Engineer: The target is a DUF306 domain-containing protein from Echinicola: MIVFGLFSCGGPTDIGKYEWSVREINGAPATQEQLAKLSLKFEAESKVTGQAPCDEFRGKAVYNKDKVKFTTLYTDQNSCDQGALQSAYLSSLENSATYTTTANRMVFFDKDGNITVEFEQKK

The starting nanobody, numbered sequentially along the chain, is: QLQLVESGGGLVQAGGSLRLSCTASGSVLAMGWFRQGPGKEREFVAYILWDGGSTYYADSVKGRFTISRDNAKNTLYLQMNSLKSEDTAVYYCAAVYYRDGRASNVWGKGTRVTVSS

The two are predicted to dock like this:
Amino acid sequence: MIVFGLFSCGGPTDIGKYEWSVREINGAPATQEQLAKLSLKFEAESKVTGQAPCDEFRGKAVYNKDKVKFTTLYTDQNSCDQGALQSAYLSSLENSATYTTTANRMVFFDKDGNITVEFEQKK
Amino acid sequence: QLQLVESGGGLVQAGGSLRLSCTASGSVLAMGWFRQGPGKEREFVAYILWDGGSTYYADSVKGRFTISRDNAKNTLYLQMNSLKSEDTAVYYCAAVYYRDGRASNVWGKGTRVTVSS
Repeated sequence: MIVFGLFSCGGPTDIGKYEWSVREINGAPATQEQLAKLSLKFEAESKVTGQAPCDEFRGKAVYNKDKVKFTTLYTDQNSCDQGALQSAYLSSLENSATYTTTANRMVFFDKDGNITVEFEQKK
Repeated sequence: QLQLVESGGGLVQAGGSLRLSCTASGSVLAMGWFRQGPGKEREFVAYILWDGGSTYYADSVKGRFTISRDNAKNTLYLQMNSLKSEDTAVYYCAAVYYRDGRASNVWGKGTRVTVSS
């Protein structure tokens, strides 16, 4: 073997190893300050948790190398003046079907390939 | 700004085939095809994740259309077989790419496909 051509280094980021902060929710106007407070973390036993504008949320999510599927996401139903952004964020997660990663970024897509949410890896 | 250039549309008889192409001027995260038929809303046809090459199709085209890419030419293809009159539409290439640090959509001008009976 003259070269190491039989090994391919690299692969998609394991999205389960990191917590993610939101950079953009497609179709939902928000400031970067509002978005930076929002989060997503994949947990053991197919659980998912995160921060939405008014509440923490929780539920189930499964993923593989290019697909992601959220089940119903739950909050404590606290109201606040960002209820529309909360609905948009949770709905965007629930509509997500596939994803891709590049460096410290992650982008979710719906079943039609439209962007739903973009994230940045938390440091 | 990313540029998309489509080609390959035309007139074809039902049961026939066409191949659409779309070349992107720079790096993309995903590319796909949408279409808009006469008097209809624009609808999803197919998309491909550029890294890894995973493909996804609307139910109405599964088994008849094949989306693919050529990374070296930065070109997206749509092979359309067993064409039906309901496939008549303007077909739009779409891409997702990073613009100013954000994932953004861009659309081509479209290429017309007419399927005659």

Analyst: All structures and binding outcomes here are computed predictions, not laboratory measurements.

Engineer: Binder A30 rests against target F109. Would ordering A to L at position 30 give me a better binder?

Analyst: Yes, a better predicted binder, and it becomes the parent sequence. L30 keeps target F109 and also reaches G113, so the longer side chain probably fills spare room.

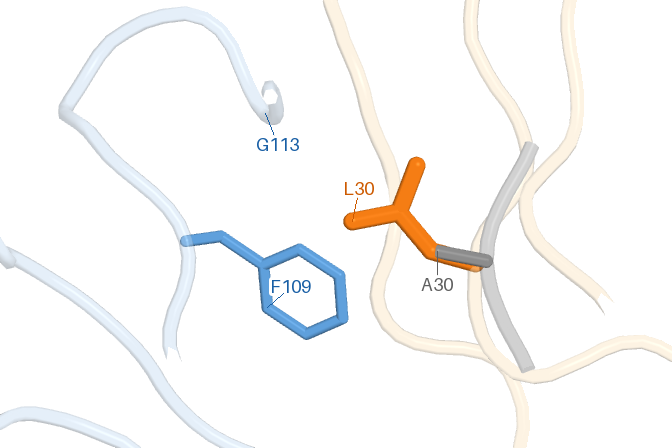
A to L at position 30 is shown with target F109 and G113 (old side chain gray, new orange, target blue). In every panel, a dashed line is a polar contact in that particular model; the text goes by what most predictions agree on, which may be fewer bonds.

Engineer: Binder Y98 lies against target T102. Does Y to H at position 98 reduce affinity?

Analyst: Yes, predicted affinity falls sharply. No reliable bound arrangement emerges, but the smaller, more polar ring may cover this strand poorly.

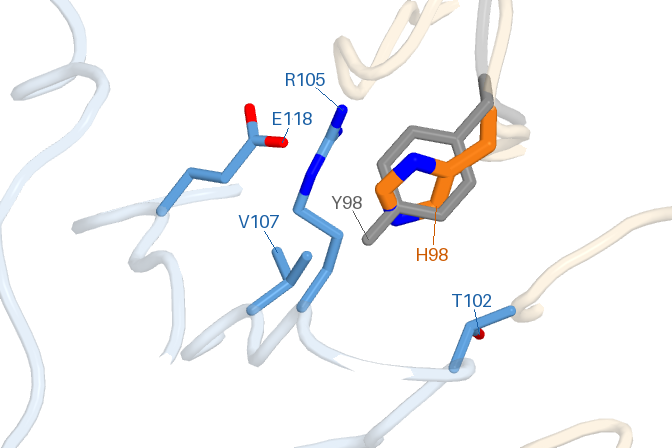
Y to H at position 98 is overlaid on the parent pose near target T102, R105 and V107.

Engineer: Binder L29 only grazes target T100, T102 and V107. Is L to H at position 29 likely to harm binding?

Analyst: Yes, it is predicted to be very harmful, leaving the binder's placement uncertain. Such light contacts don't explain that; perhaps leucine supports its own loop.

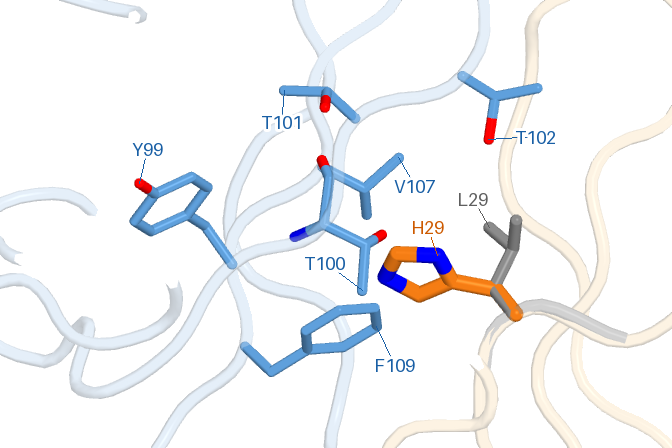
L to H at position 29 is overlaid on the parent pose near target T100, T102 and V107.

Engineer: Binder V96 meets target F109 and I115. Would V to I at position 96 give me a better binder?

Analyst: No, a far worse one is predicted, with no dependable complex. Both side chains are hydrophobic, so the site may simply lack room for another carbon.

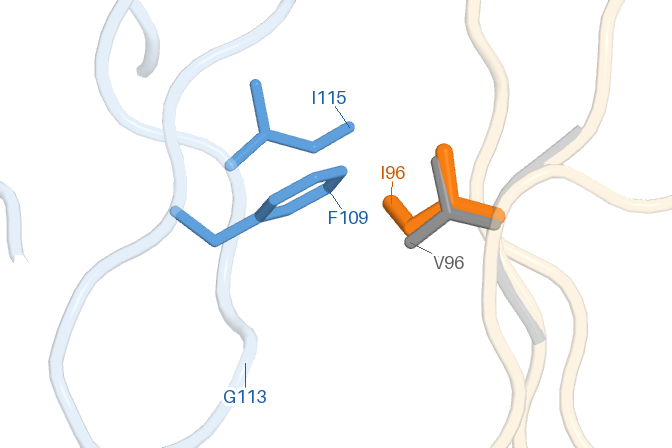
V to I at position 96 is overlaid on the parent pose near target F109 and I115.

Engineer: Binder L30 touches target F109 and G113, while binder N105 brushes target I115. Do L to E at position 30 and N to S at position 105 reduce affinity?

Analyst: Yes, modelled affinity drops steeply, and the fit is unresolved. A negative charge against target F109 could be costly, but neither replacement is isolated.

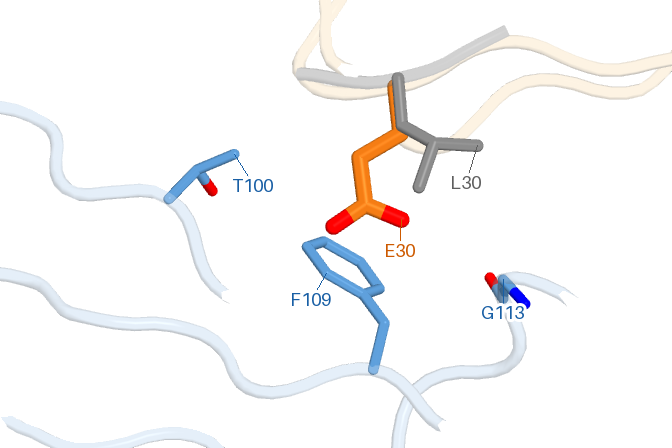
L to E at position 30 is overlaid on the parent pose near target F109 and G113.

Engineer: Binder L49 contacts target D66, T98 and F109, and binder V96 contacts target F109 and I115. Is L to R at position 49 with V to I at position 96 likely to be harmful?

Analyst: Yes, severe harm is predicted, without a trustworthy pose. I96 does that alone, so this trial says little about arginine.

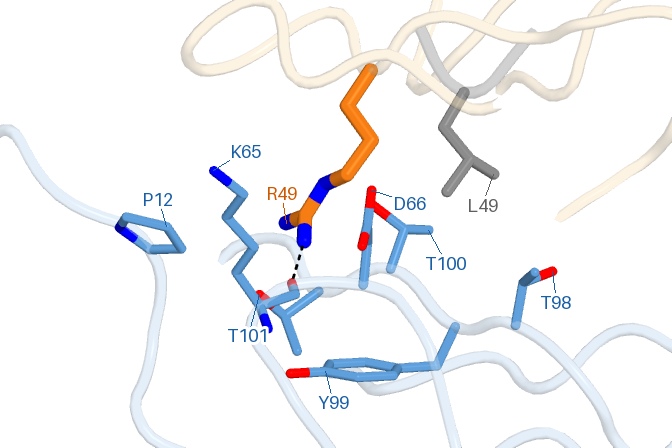
L to R at position 49 appears with target K65, D66 and T98.

Engineer: Binder S104 and N105 both skim target I115. Would ordering S to T at position 104 with N to L at position 105 improve my binder?

Analyst: No, it is expected to be far worse, with no convincing placement. The faint original contacts don't explain this, and either replacement could be responsible.

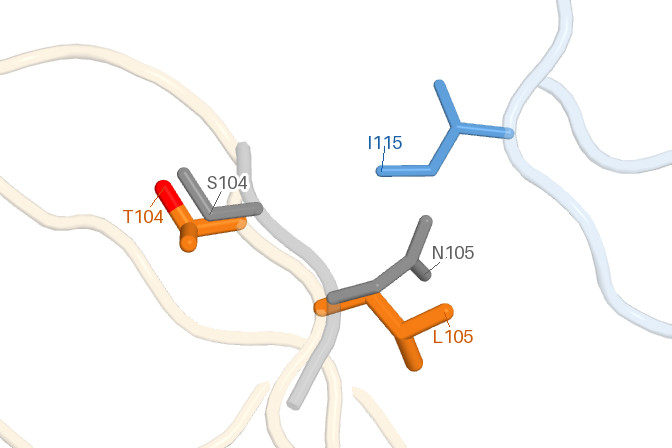
S to T at position 104 and N to L at position 105 appear with target I115.

Engineer: Binder Y56 leans on target K67 and T98, and binder N105 grazes target I115. Do Y to W at position 56 and N to F at position 105 reduce affinity?

Analyst: Yes, computed affinity decreases greatly, and the complex becomes uncertain. Either bulkier side chain might crowd the interface.

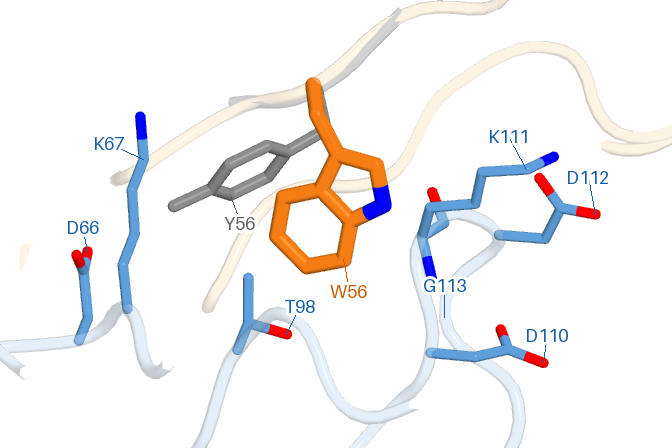
Y to W at position 56 is overlaid on the parent pose near target K67 and T98.

Engineer: Binder Y47 hydrogen-bonds to target T98 and the D110 backbone, and lies along K111, D112 and G113. Is Y to H at position 47 likely to be harmful?

Analyst: Yes, harm is predicted. H47 still touches target G113 and bonds to the K111 and G113 backbones, but loses the original bonds. It is probably too short to bridge strand and loop.

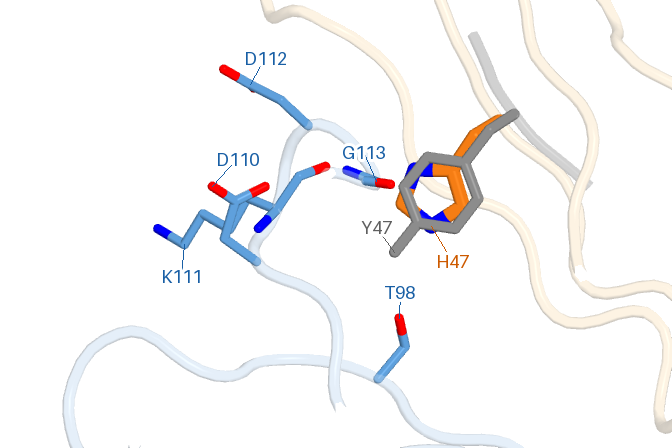
Y to H at position 47 appears with target T98, D110, K111 and G113.

Engineer: Binder L49 sits against target D66, T98 and F109, and binder S54 hydrogen-bonds to that D66. Would L to R at position 49 with S to G at position 54 give me a better binder?

Analyst: No, a much worse predicted binder, with no settled pose. Arginine may fit badly and glycine removes a hydroxyl, but this trial cannot separate those effects.

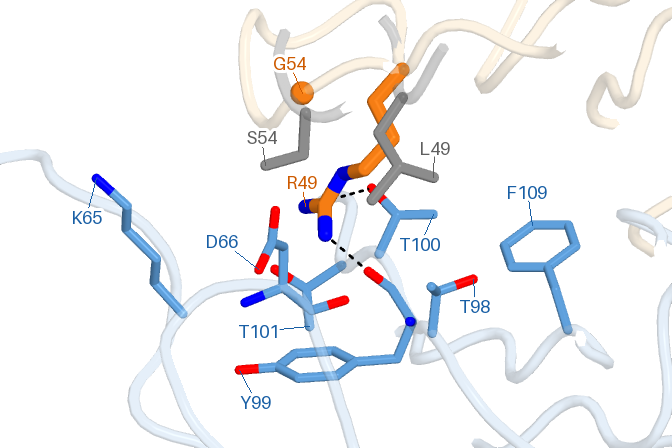
L to R at position 49 and S to G at position 54 appear with target D66, T98 and F109.

Engineer: Binder G52 scarcely reaches target K65. Does G to S at position 52 reduce affinity?

Analyst: No, predicted affinity increases, and S52 joins L30 in the parent sequence. Serine nestles against target D66 and hydrogen-bonds to it. A small hydroxyl donor likely suits this acidic loop residue.

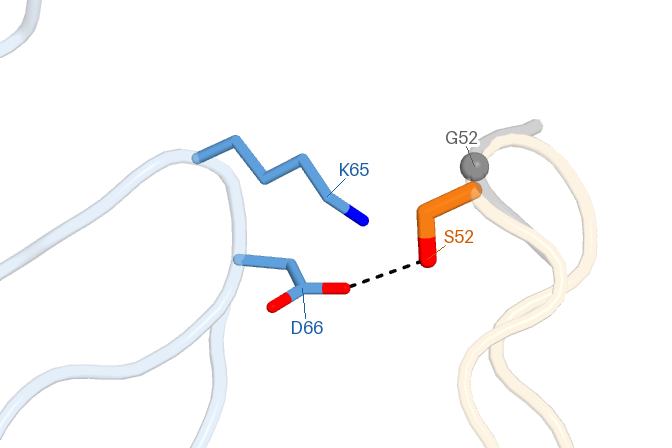
G to S at position 52 appears with target K65 and D66.

Engineer: Binder L49 still touches target D66, T98 and F109. Is L to R at position 49 alone likely to be harmful?

Analyst: Yes, it is predicted to be very harmful, again without a reliable complex. Despite the nearby target D66, this spot seems to need a compact hydrophobe. Arginine could therefore account for the earlier loss alongside G54.

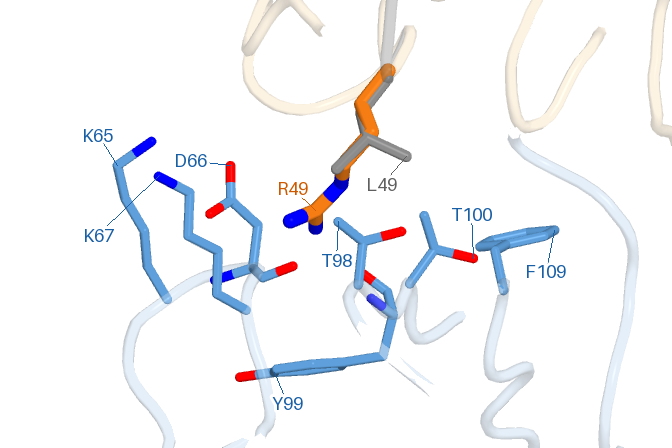
L to R at position 49 is overlaid on the parent pose near target D66, T98 and F109.

Engineer: Binder Y98 covers target T102 and V107, and the backbone of binder G101 bonds to target R105. Would ordering Y to F at position 98 with G to L at position 101 improve my binder?

Analyst: No, the prediction is an equivalent binder, so neither is kept. F98 touches target T102, R105 and V107, while the L101 backbone switches to target R23. At 98, the ring seems to matter more than the hydroxyl, though the replacements could offset each other.

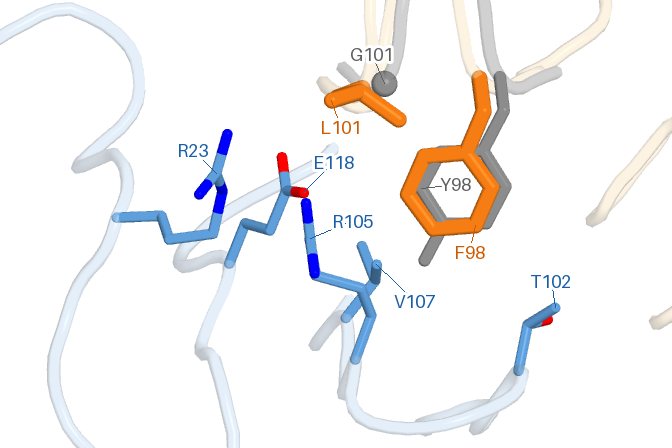
Y to F at position 98 and G to L at position 101 appear with target R23, T102, R105 and V107.

Engineer: Binder T55 has no consistent target contact. Does T to A at position 55 reduce affinity?

Analyst: No, modelled affinity seems steady, and the parent sequence stays. A55 has no lasting contact either, which probably explains the tolerance, although binder Y47 loses touch with target K111.

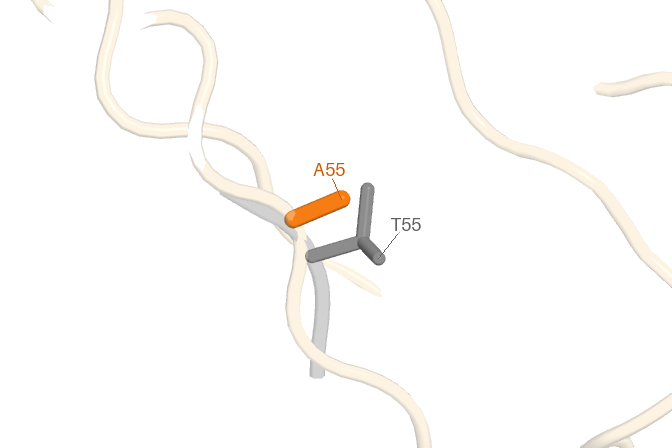
T to A at position 55 appears with no target residue close enough to draw.

Engineer: Binder Y47 links target T98 to the loop from D110 to G113. Is Y to L at position 47 likely to be harmful?

Analyst: Yes, the expected harm is large, and no clear pose remains. Leucine lacks both a ring and side-chain hydrogen bonding, which may be why it costs more than histidine.

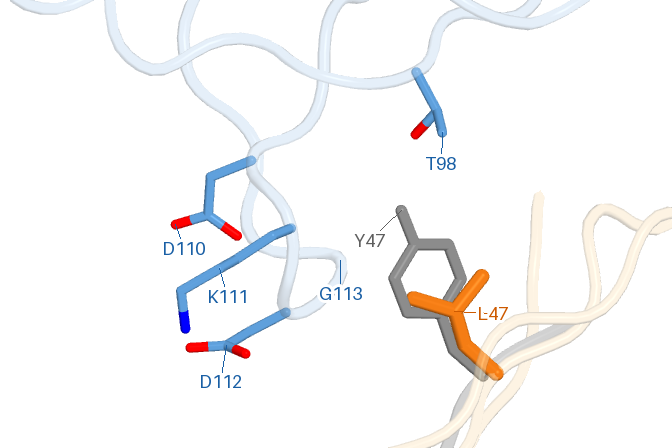
Y to L at position 47 appears with target T98 and D110 through G113.

Engineer: Binder G101 bonds through its backbone to target R105. Would G to Q at position 101 give me a better binder?

Analyst: No, an equivalent one is predicted, so glycine stays. Q101 bonds through its backbone to target R23 and R105, and through its side chain to the latter. The added bonds may merely replace bonds to water.

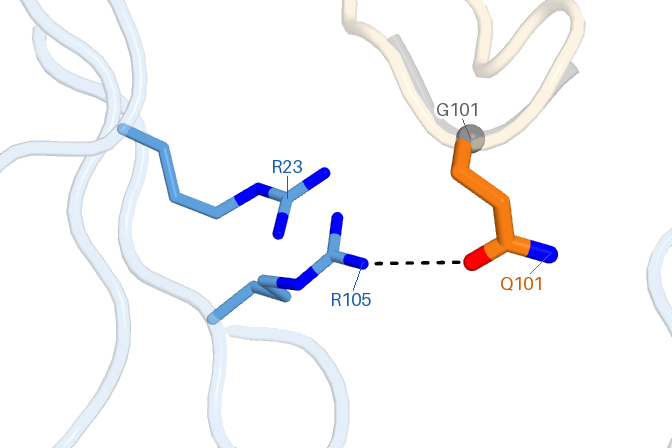
G to Q at position 101 appears with target R23 and R105.

Engineer: Binder Y56 rests on target K67 and T98. Does Y to R at position 56 reduce affinity?

Analyst: No, predicted affinity holds, and tyrosine stays. R56 instead meets target K111 and bonds to its backbone, while binder Y47 loses its K111 contact. The gains and losses plausibly cancel.

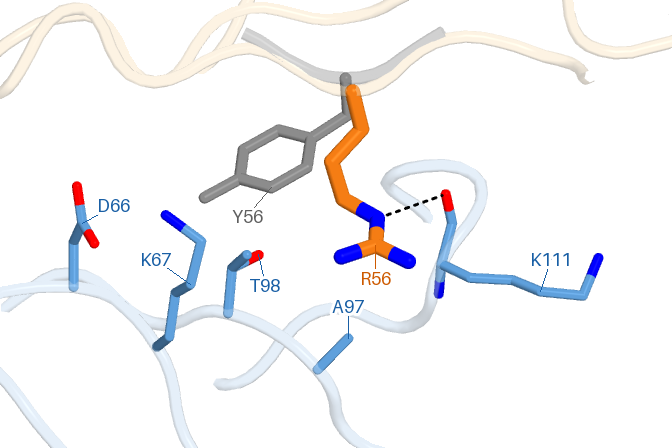
Y to R at position 56 appears with target K67, T98 and K111.

Engineer: Binder L30 contacts target F109 and G113, and binder N105 just brushes target I115. Is L to N at position 30 with N to R at position 105 likely to be harmful?

Analyst: No, it is predicted to be beneficial, and both enter the parent sequence. N30 keeps target F109 and hydrogen-bonds to the G113 backbone. Binder R105 bonds to that backbone and to target N114, and binder L29 now reaches target F109. Polar donors probably secure this loop, though neither replacement can take sole credit.

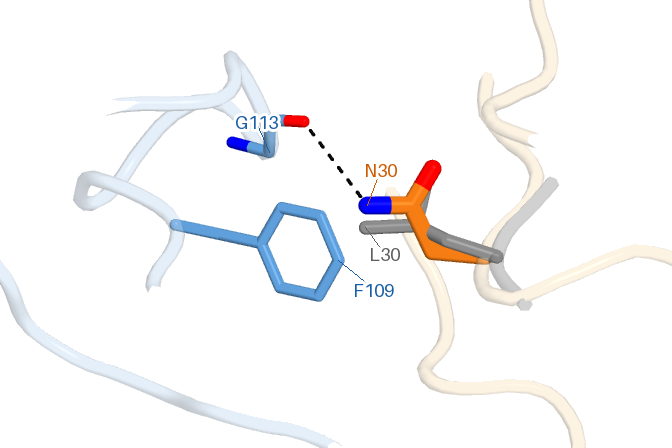
L to N at position 30 appears with target F109 and G113.

Engineer: Which variant ranks highest overall?

Analyst: The one with A to N at position 30, G to S at position 52 and N to R at position 105, predicted to bind far better than the start: QLQLVESGGGLVQAGGSLRLSCTASGSVLNMGWFRQGPGKEREFVAYILWDSGSTYYADSVKGRFTISRDNAKNTLYLQMNSLKSEDTAVYYCAAVYYRDGRASRVWGKGTRVTVSS

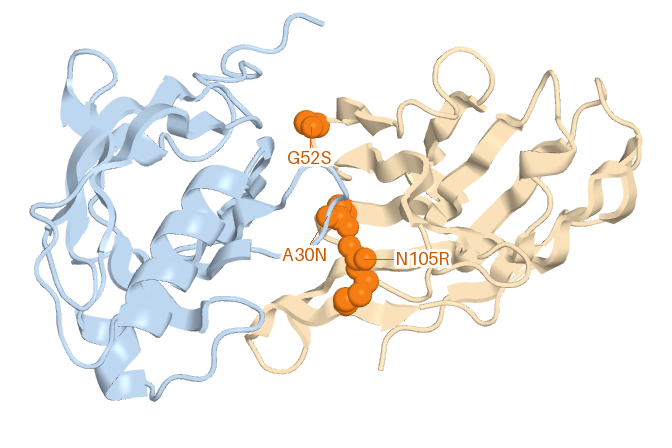
The final complex shows the target in pale blue and the binder in pale orange, with changed side chains as orange spheres.

Engineer: What does this target want from a binder?

Analyst: The predictions favor closely fitted hydrophobes, binder L29, L49 and V96, around target F109, and tyrosine or perhaps phenylalanine at binder 98 over target T102 and V107. Around that core, they favor binder Y47 bridging target T98 and D110, small hydroxyls at binder 52 and 54 facing target D66, and binder N30 and R105 together engaging the target's G113 loop. The best variant also retains binder F44 against target D112, binder R102 in a salt bridge with target E24, and binder A103 at target V107 and E118, though none is varied.

Binder positions 55, 56 and 101 tolerate some change. The predictions argue against histidine at 29, 47 or 98, leucine at 47, arginine at 49 and isoleucine at 96.